# A minibinder at the surface of a DUF5678 domain

The target is a DUF5678 domain-containing protein from a Chloroflexota bacterium.

Target sequence: MQTIVVEPKVFEDLQREAQSQARNVNELVNETLANYLKARRHERIQDEIRAYIALHAKLKEKYLGEWVAIYEHQLVDHDPETINLYRRVRAKYGNAPVLIRQVEPEPDSIIWVRTPSTGKIVLIA

Starting binder sequence: RKYEYFDEEEKPGYYYEGYRNKNGNYTVVAFLGNTLIQTPPQKTKEEAIKAAEKLIEELKKEQ

This is the structural model for those sequences.
């Protein structure tokens, strides 16, 4: 079990909101944080897809069919075999947010994004 | 042009989301720690998930 410090005003507002919803404040907070983190992961996936699309023409020219590692929107390594690439990336970058994927003939180009309130956001590349 | 989100799952040690691209093929993007791994596109959702699971299981051995 882990703890964090919540500012008193924020905590009071959370308690009021939980009461308004007839919910336990712990349940509200845990669900809210889980949704926030999922949204952040989803946003990161979308950002990395856009970065790959921006690089695709150059990657295809030299590395079609190879695996590439992209970090901070730049190619940082490549390898014909995923496992070799992953091993080097882990050794050099540790926990840095690196994207690894294979270079395809066509870029992945269009992403549907759902809003938290059950609507859709259509992204067209 | 549309890219449809078809699956997401939290599993021990990784989280993934599946996508259908405008060509009608399926890809999976997985978080393995802070590393994003995107699998090559497959013809079906099931093939895409299997490809992702196989790749992730191979890579987890290197952690």
């Amino acid at each position: 079990m882990q703890t964090i410090v919540v500012e008193p005003k924020v905590f009071e507002d959370l308690q009021r909101e939980a009461q308004s919803q007839a919910r336990n404040v712990n349940e509200l907070v845990n669900e809210t944080l889980a949704n926030y983190l999922k949204a952040r992961r989803h946003e990161r996936i979308q950002d990395e897809i856009r970065a790959y699309i921006a690089l695709h023409a150059k990657l295809k020219e030299k590395y079609l069919g190879e695996w590439v590692a992209i970090y901070e929107h730049q190619l940082v390594d490549h390898d014909p075999e995923t496992i070799n690439l992953y091993r080097r990336v882990r050794a050099k970058y540790g926990n840095a947010p690196v994207l690894i994927r294979q270079v395809e003939p066509e870029p992945d180009s269009i992403i549907w994004v759902r809003t938290p309130s059950t609507g859709k956001i259509v992204l067209i590349a | 042009r549309k890219y449809e989100y078809f699956d997401e799952e939290e599993k021990p040690g990784y989280y993934y989301e599946g996508y259908r691209n405008k060509n009608g093929n399926y890809t999976v993007v997985a978080f393995l720690g802070n590393t994003l791994i995107q699998t090559p596109p497959q013809k079906t959702k099931e093939e895409a998930i299997k490809a992702a699971e196989k790749l992730i299981e191979e890579l987890k051995k290197e952690q």

Every structure and outcome here is a computational prediction, with no laboratory measurement behind it.

## The central strands and the N-terminal tail

With F31H and Q38E, the complex is predicted to be far looser than with the starting binder, which serves as the working design. On the binder's third strand, His31 keeps the packing of Phe31 against target Arg41 and Ile45 but loses Arg44. On the fourth, Glu38 trades hydrogen bonds with target Arg101 and Asp108 for a salt bridge to Arg101. An acid may sit poorly near Asp108, though either swap could be responsible.

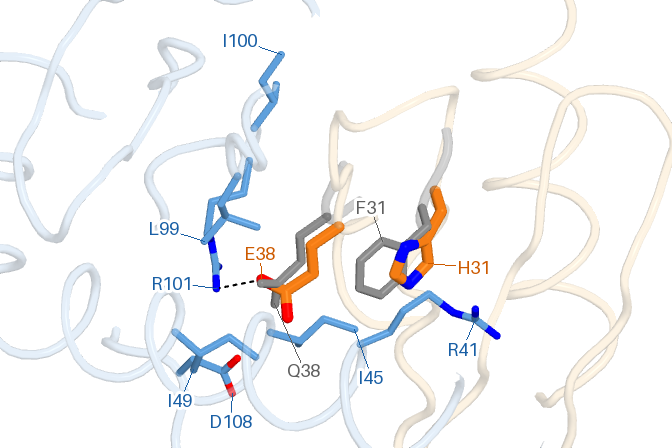
Q38E and F31H near target Arg41, Ile45, Arg101 and Asp108, with old side chains gray, new ones orange and target residues blue. Only one of the repeated predictions is pictured each time, with dashes for its possible hydrogen bonds; the description keeps to bonds found in a majority of the models.

The K2E and Y5E design is expected to bind less strongly than the working design. Both positions lie in the binder's N-terminal tail and only graze the target, before and after. The tail becomes more acidic, but no specific contact explains the decline.

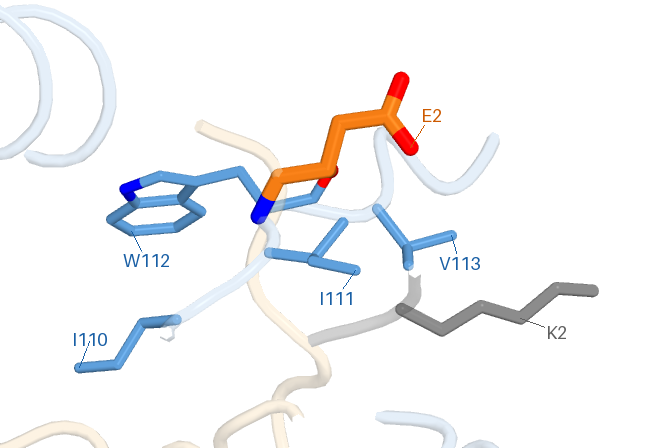
K2E near target Ile111 and Trp112, with the old binder laid onto the new pose.

E10Q with I37P appears to compromise predicted binding severely. Neutral Gln10 gives up the binder's salt bridge to target Arg41, and Pro37 scarcely reaches target Ile100, where Ile37 packs. Proline also suits strands poorly, and may strain this one where it pairs with the target's backbone.

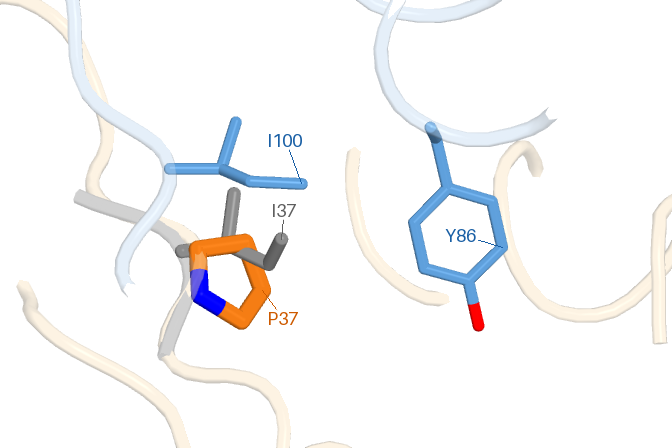
I37P near target Tyr86 and Ile100.

I37S and L55I likely give a much looser complex. In the working design, binder Ile37 rests on target Ile100, and Leu55 of the binder's helix on target Trp67 and Thr82. Serine removes hydrophobic bulk and isoleucine is less suited to a helix than leucine, but the variant's placement is too uncertain to read new contacts.

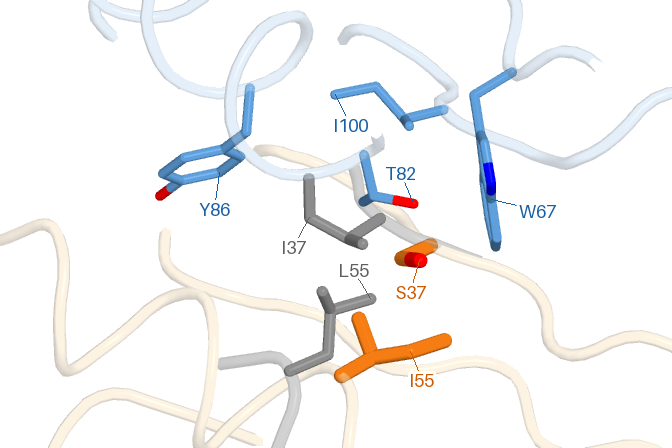
I37S and L55I with target Trp67, Thr82, Tyr86 and Ile100.

## Contacts with the target's helices

The E17D and E62Q design is predicted to bind more weakly. Asp17, a shorter acid on the binder's second strand, still touches target His42 but loses the hydrogen bond to it and the packing on Ile45. In the binder's helix, Gln62 reduces a salt bridge with target Arg87 to a hydrogen bond. Reach and charge may both matter.

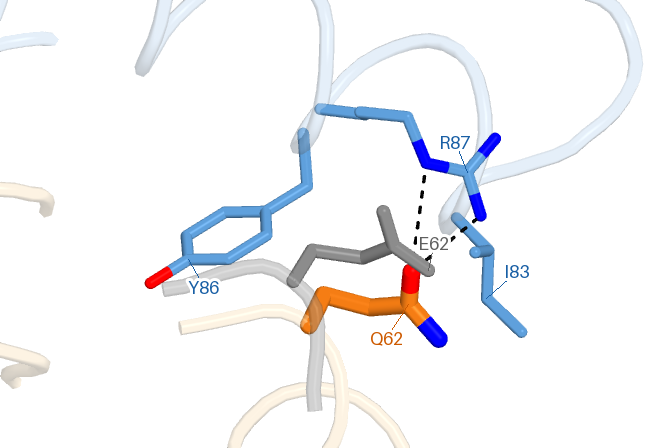
E62Q near target Ile83, Tyr86 and Arg87.

Y15W with Q63Y appears to reduce modelled binding. Binder Trp15 keeps its contact with target Arg41 and adds Leu123, while Tyr63, at the binder's C-terminus, settles against target Arg90. However, binder Glu10 loses its salt bridge to Arg41, and binder Leu36 leaves target Glu48. The added aromatic surface may not repay those losses.

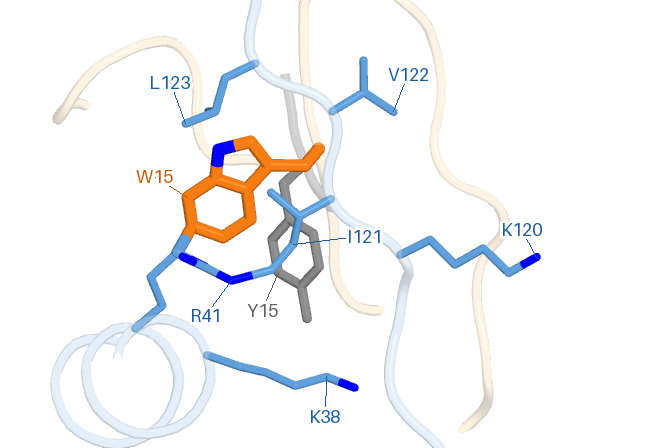
Y15W near target Lys38, Arg41 and Leu123.

With F31K and N34E, the complex is likely about as tight as before, and the working design stays. Binder Lys31 touches only target Arg41. In the adjoining binder loop, Glu34 packs on target Asn95 and Ala96, without the hydrogen bonds Asn34 makes to Arg44 and Asn95. New packing of binder Tyr19 and Val29 on target Ile49 may compensate. Neither original side chain seems indispensable.

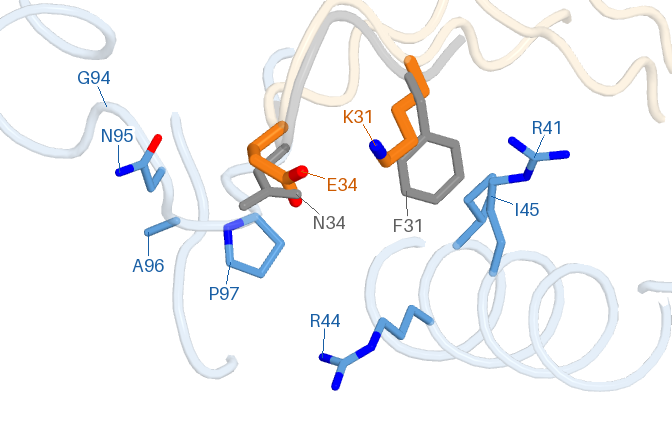
N34E and F31K near target Arg41, Arg44, Asn95 and Ala96.

The N34A and L36D design is expected to bind less well. Binder Ala34 only packs on target Asn95. Asp36 retains the backbone pairing with target Val98 and Ile100 and gains a salt bridge to Arg44, but loses leucine's contact with Ile45 and brings negative charge close to Glu48. The binder shifts, suggesting that this partly hydrophobic site accepts an acid poorly.

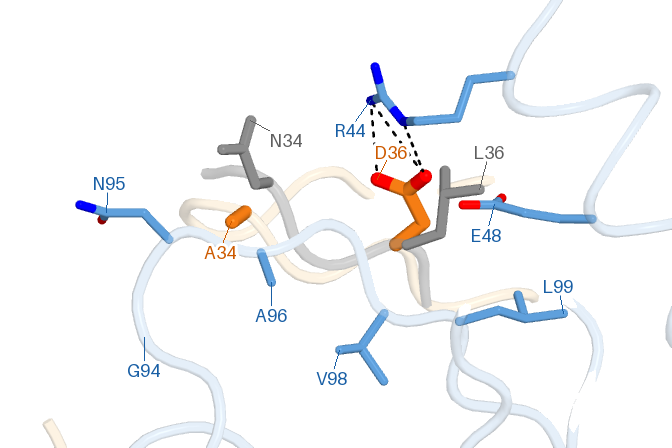
L36D and N34A near target Arg44, Glu48, Asn95 and Leu99.

E8Y with Y19S appears to weaken predicted binding. On the binder's first strand, Tyr8 makes no lasting contact where Glu8 forms a salt bridge with target Lys38. Ser19 lacks the ring that rests on target Ile45 and merely brushes Ile110 and Trp112. Both swaps remove contacts, so their effects cannot be separated.

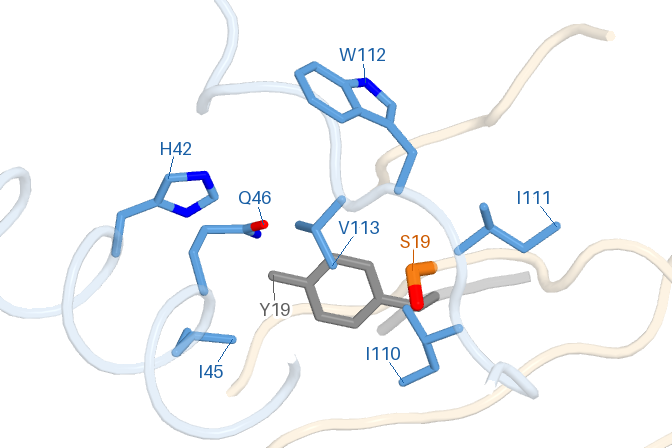
Y19S near target Ile45, Ile110 and Trp112.

E17Y and L32V likely loosen the complex. Binder Tyr17 keeps the hydrogen bond to target His42 and reaches Lys38 and Trp112, but leaves Ile45. The shorter Val32 all but loses target Tyr86. The binder also shifts, breaking the salt bridge from its Glu10 to target Arg41, perhaps to accommodate the larger ring.

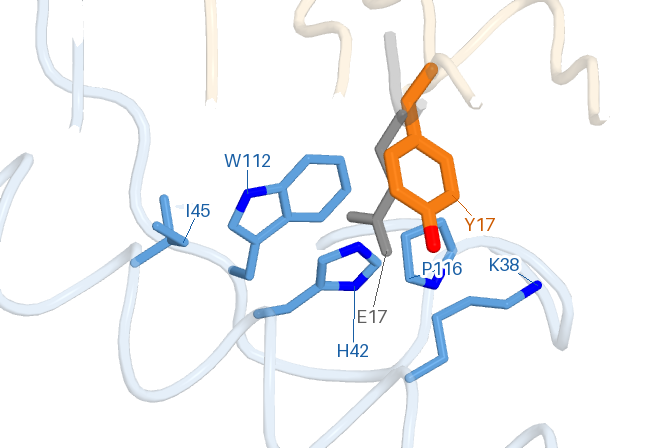
E17Y near target Lys38, His42, Ile45 and Trp112.

## The binder's tail and loops

The R1Q and E8D design is predicted to bind more strongly and becomes the working design. Binder Gln1 leaves target Ile124 and Ala125, only skimming Val113, and Asp8 lacks the salt bridge to target Lys38. These losses do not explain a gain, which may arise elsewhere: binder Tyr15 now packs on target Lys38, and binder Asn34 adds a hydrogen bond to target Arg44 and packing on Pro97.

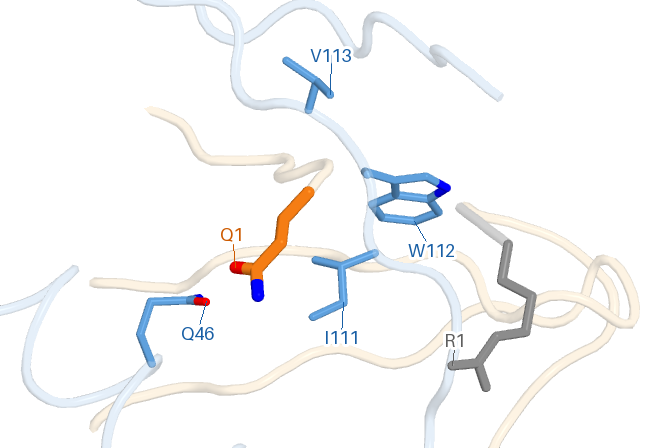
R1Q near target Trp112 and Val113, with the old binder laid onto the new pose.

Y3F with Q38M appears to compromise predicted binding. In the working design, binder Tyr3 packs on target Gln46 and Ile111 and pairs its backbone with Val113; Phe3 only grazes the target's C-terminal residues. Binder Met38 gains packing on target Ile49 and Leu99 but, like Glu38 earlier, loses the hydrogen bonds to Arg101 and Asp108. A neutral amide may fit best between these opposite charges.

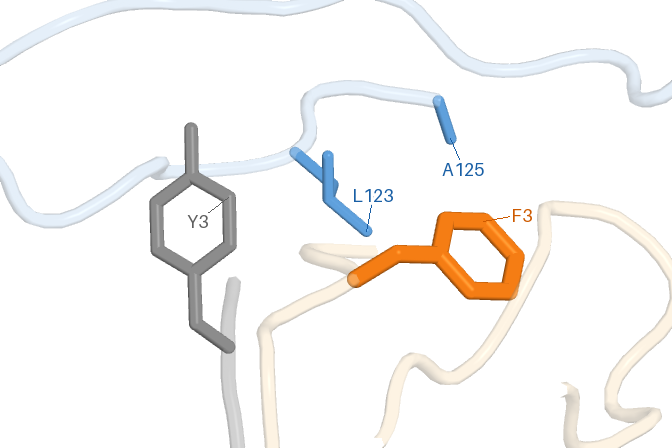
Y3F near target Leu123 and Ala125, with the old binder laid onto the new pose.

With Y5K and P41G, the complex is likely tighter, and both swaps join R1Q and E8D in the working design. Binder Lys5 just brushes target His42, where Tyr5 has no stable contact. Gly41 replaces proline's packing on target Glu104 with a backbone hydrogen bond, possibly helped by a more flexible loop. Binder Tyr3 also gains target Ile49, and binder Tyr19 packs and hydrogen-bonds with target His42. Neither swap can be credited alone.

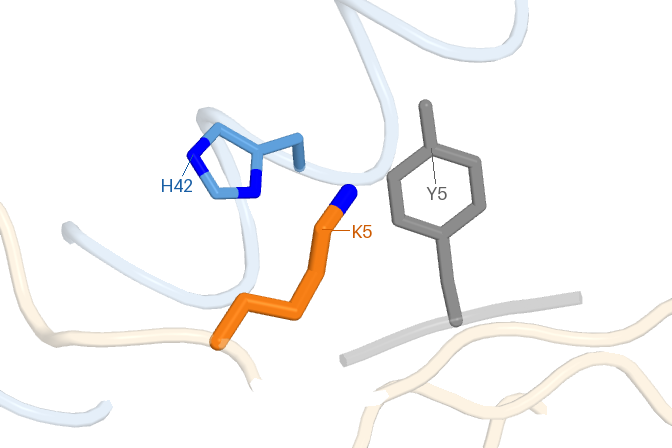
Y5K near target His42, with the old binder laid onto the new pose.

## The strand face and its edges

The E17P and T35I design is expected to bind far less strongly. Binder Ile35 extends threonine's packing on target Tyr86 and Ile100 to Val89 and Arg90, but Pro17 loses target His42. The binder shifts, and the salt bridges its Asp8 and Glu10 now make with target Lys38 and Arg41 break. Proline in a strand is a plausible cause.

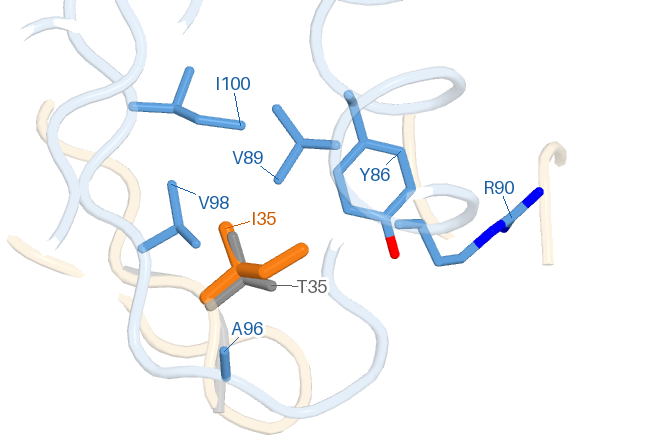
T35I near target Tyr86, Val89, Arg90 and Ile100.

F31H with N34H appears to cut predicted binding sharply. Binder His31 keeps phenylalanine's packing and adds a hydrogen bond to the backbone of target Arg41. Binder His34 touches only target Asn95, losing Pro97 and the hydrogen bonds to Arg44 and Asn95. Since the Glu34 design tolerates losing such bonds, the contacts do not fully explain the drop.

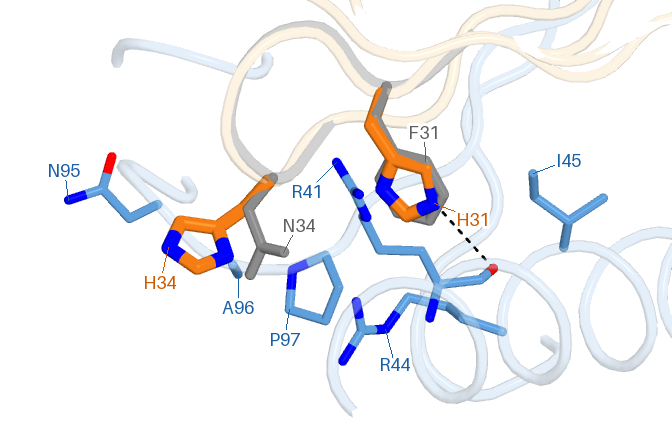
N34H and F31H near target Arg41, Arg44, Asn95 and Pro97.

P40K and E62W likely give a looser complex. Binder Lys40 leaves proline's seat on target Trp67 and Gln102 for Glu104, without forming a salt bridge. Binder Trp62 still touches target Ile83 and Arg87 but loses Tyr86 and the salt bridge to Arg87. As with Gln62, the missing charge may contribute.

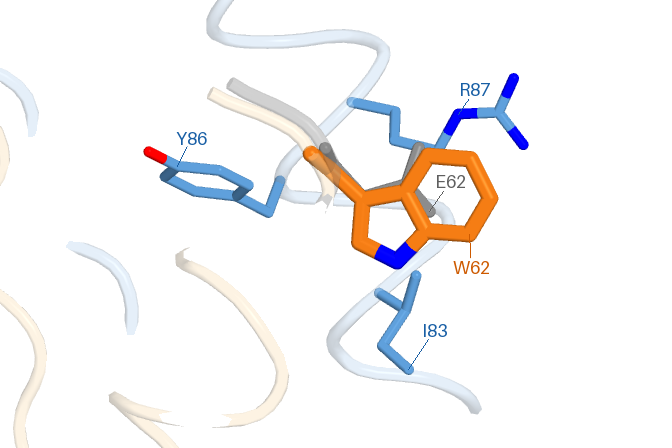
E62W near target Ile83, Tyr86 and Arg87.

The Q1Y and N21I design is predicted to bind more weakly. Binder Tyr1 barely meets target Arg50, and Ile21 packs on target Asp108 as Asn21 does. A hydrophobic group beside that acid may be unfavorable, but the contacts offer no clear explanation.

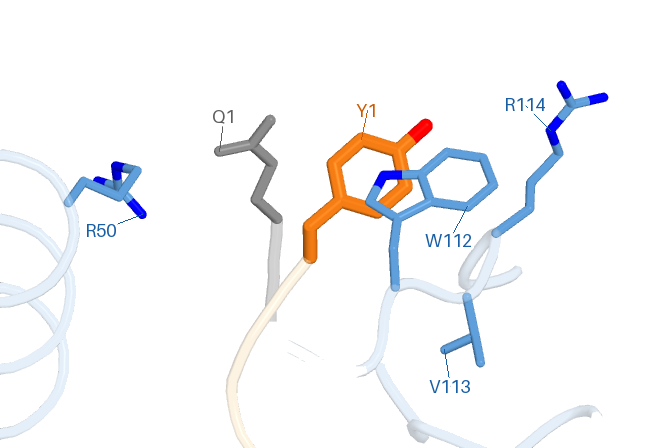
Q1Y near target Arg50 and Trp112.

## The assembled interface

The best design carries R1Q, Y5K, E8D and P41G. It is predicted to bind far more strongly than the starting binder, with a confidently modelled interface.

Final binder sequence: QKYEKFDDEEKPGYYYEGYRNKNGNYTVVAFLGNTLIQTPGQKTKEEAIKAAEKLIEELKKEQ

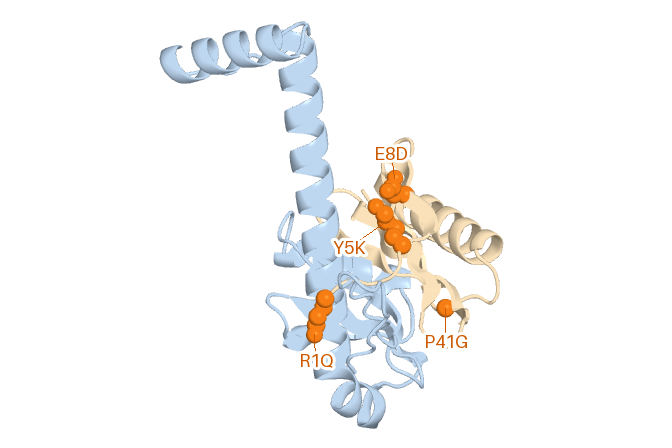
The final complex, with the target pale blue, the binder pale orange and side chains that differ from the start as orange spheres.

Because the swaps come in pairs, preferences at single positions remain inferences. The predictions favor a binder strand that pairs with the backbone of target Val98 and Ile100, carrying hydrophobic Leu36 and Ile37, with Gln38 hydrogen-bonding to target Arg101 and Asp108. Beyond it, they favor binder Pro40 on target Trp67 and a glycine at 41 whose backbone meets target Glu104.

Along the target's helices, the favored binder offers acids at 8, 10 and 62 to target Lys38, Arg41 and Arg87. Its Glu17 and Tyr19 combine hydrogen bonds to target His42 with packing on Ile45, while its leucines at 32, 55 and 59 cover target Trp67, Thr82, Ile83 and Tyr86. Binder positions 31 and 34 tolerate lysine and glutamate together, although both designs with His31 fare much worse.

The predictions argue against proline within the binder's strands, an acid beside target Glu48 or Asp108, and extra bulk gained at the cost of established salt bridges and hydrogen bonds.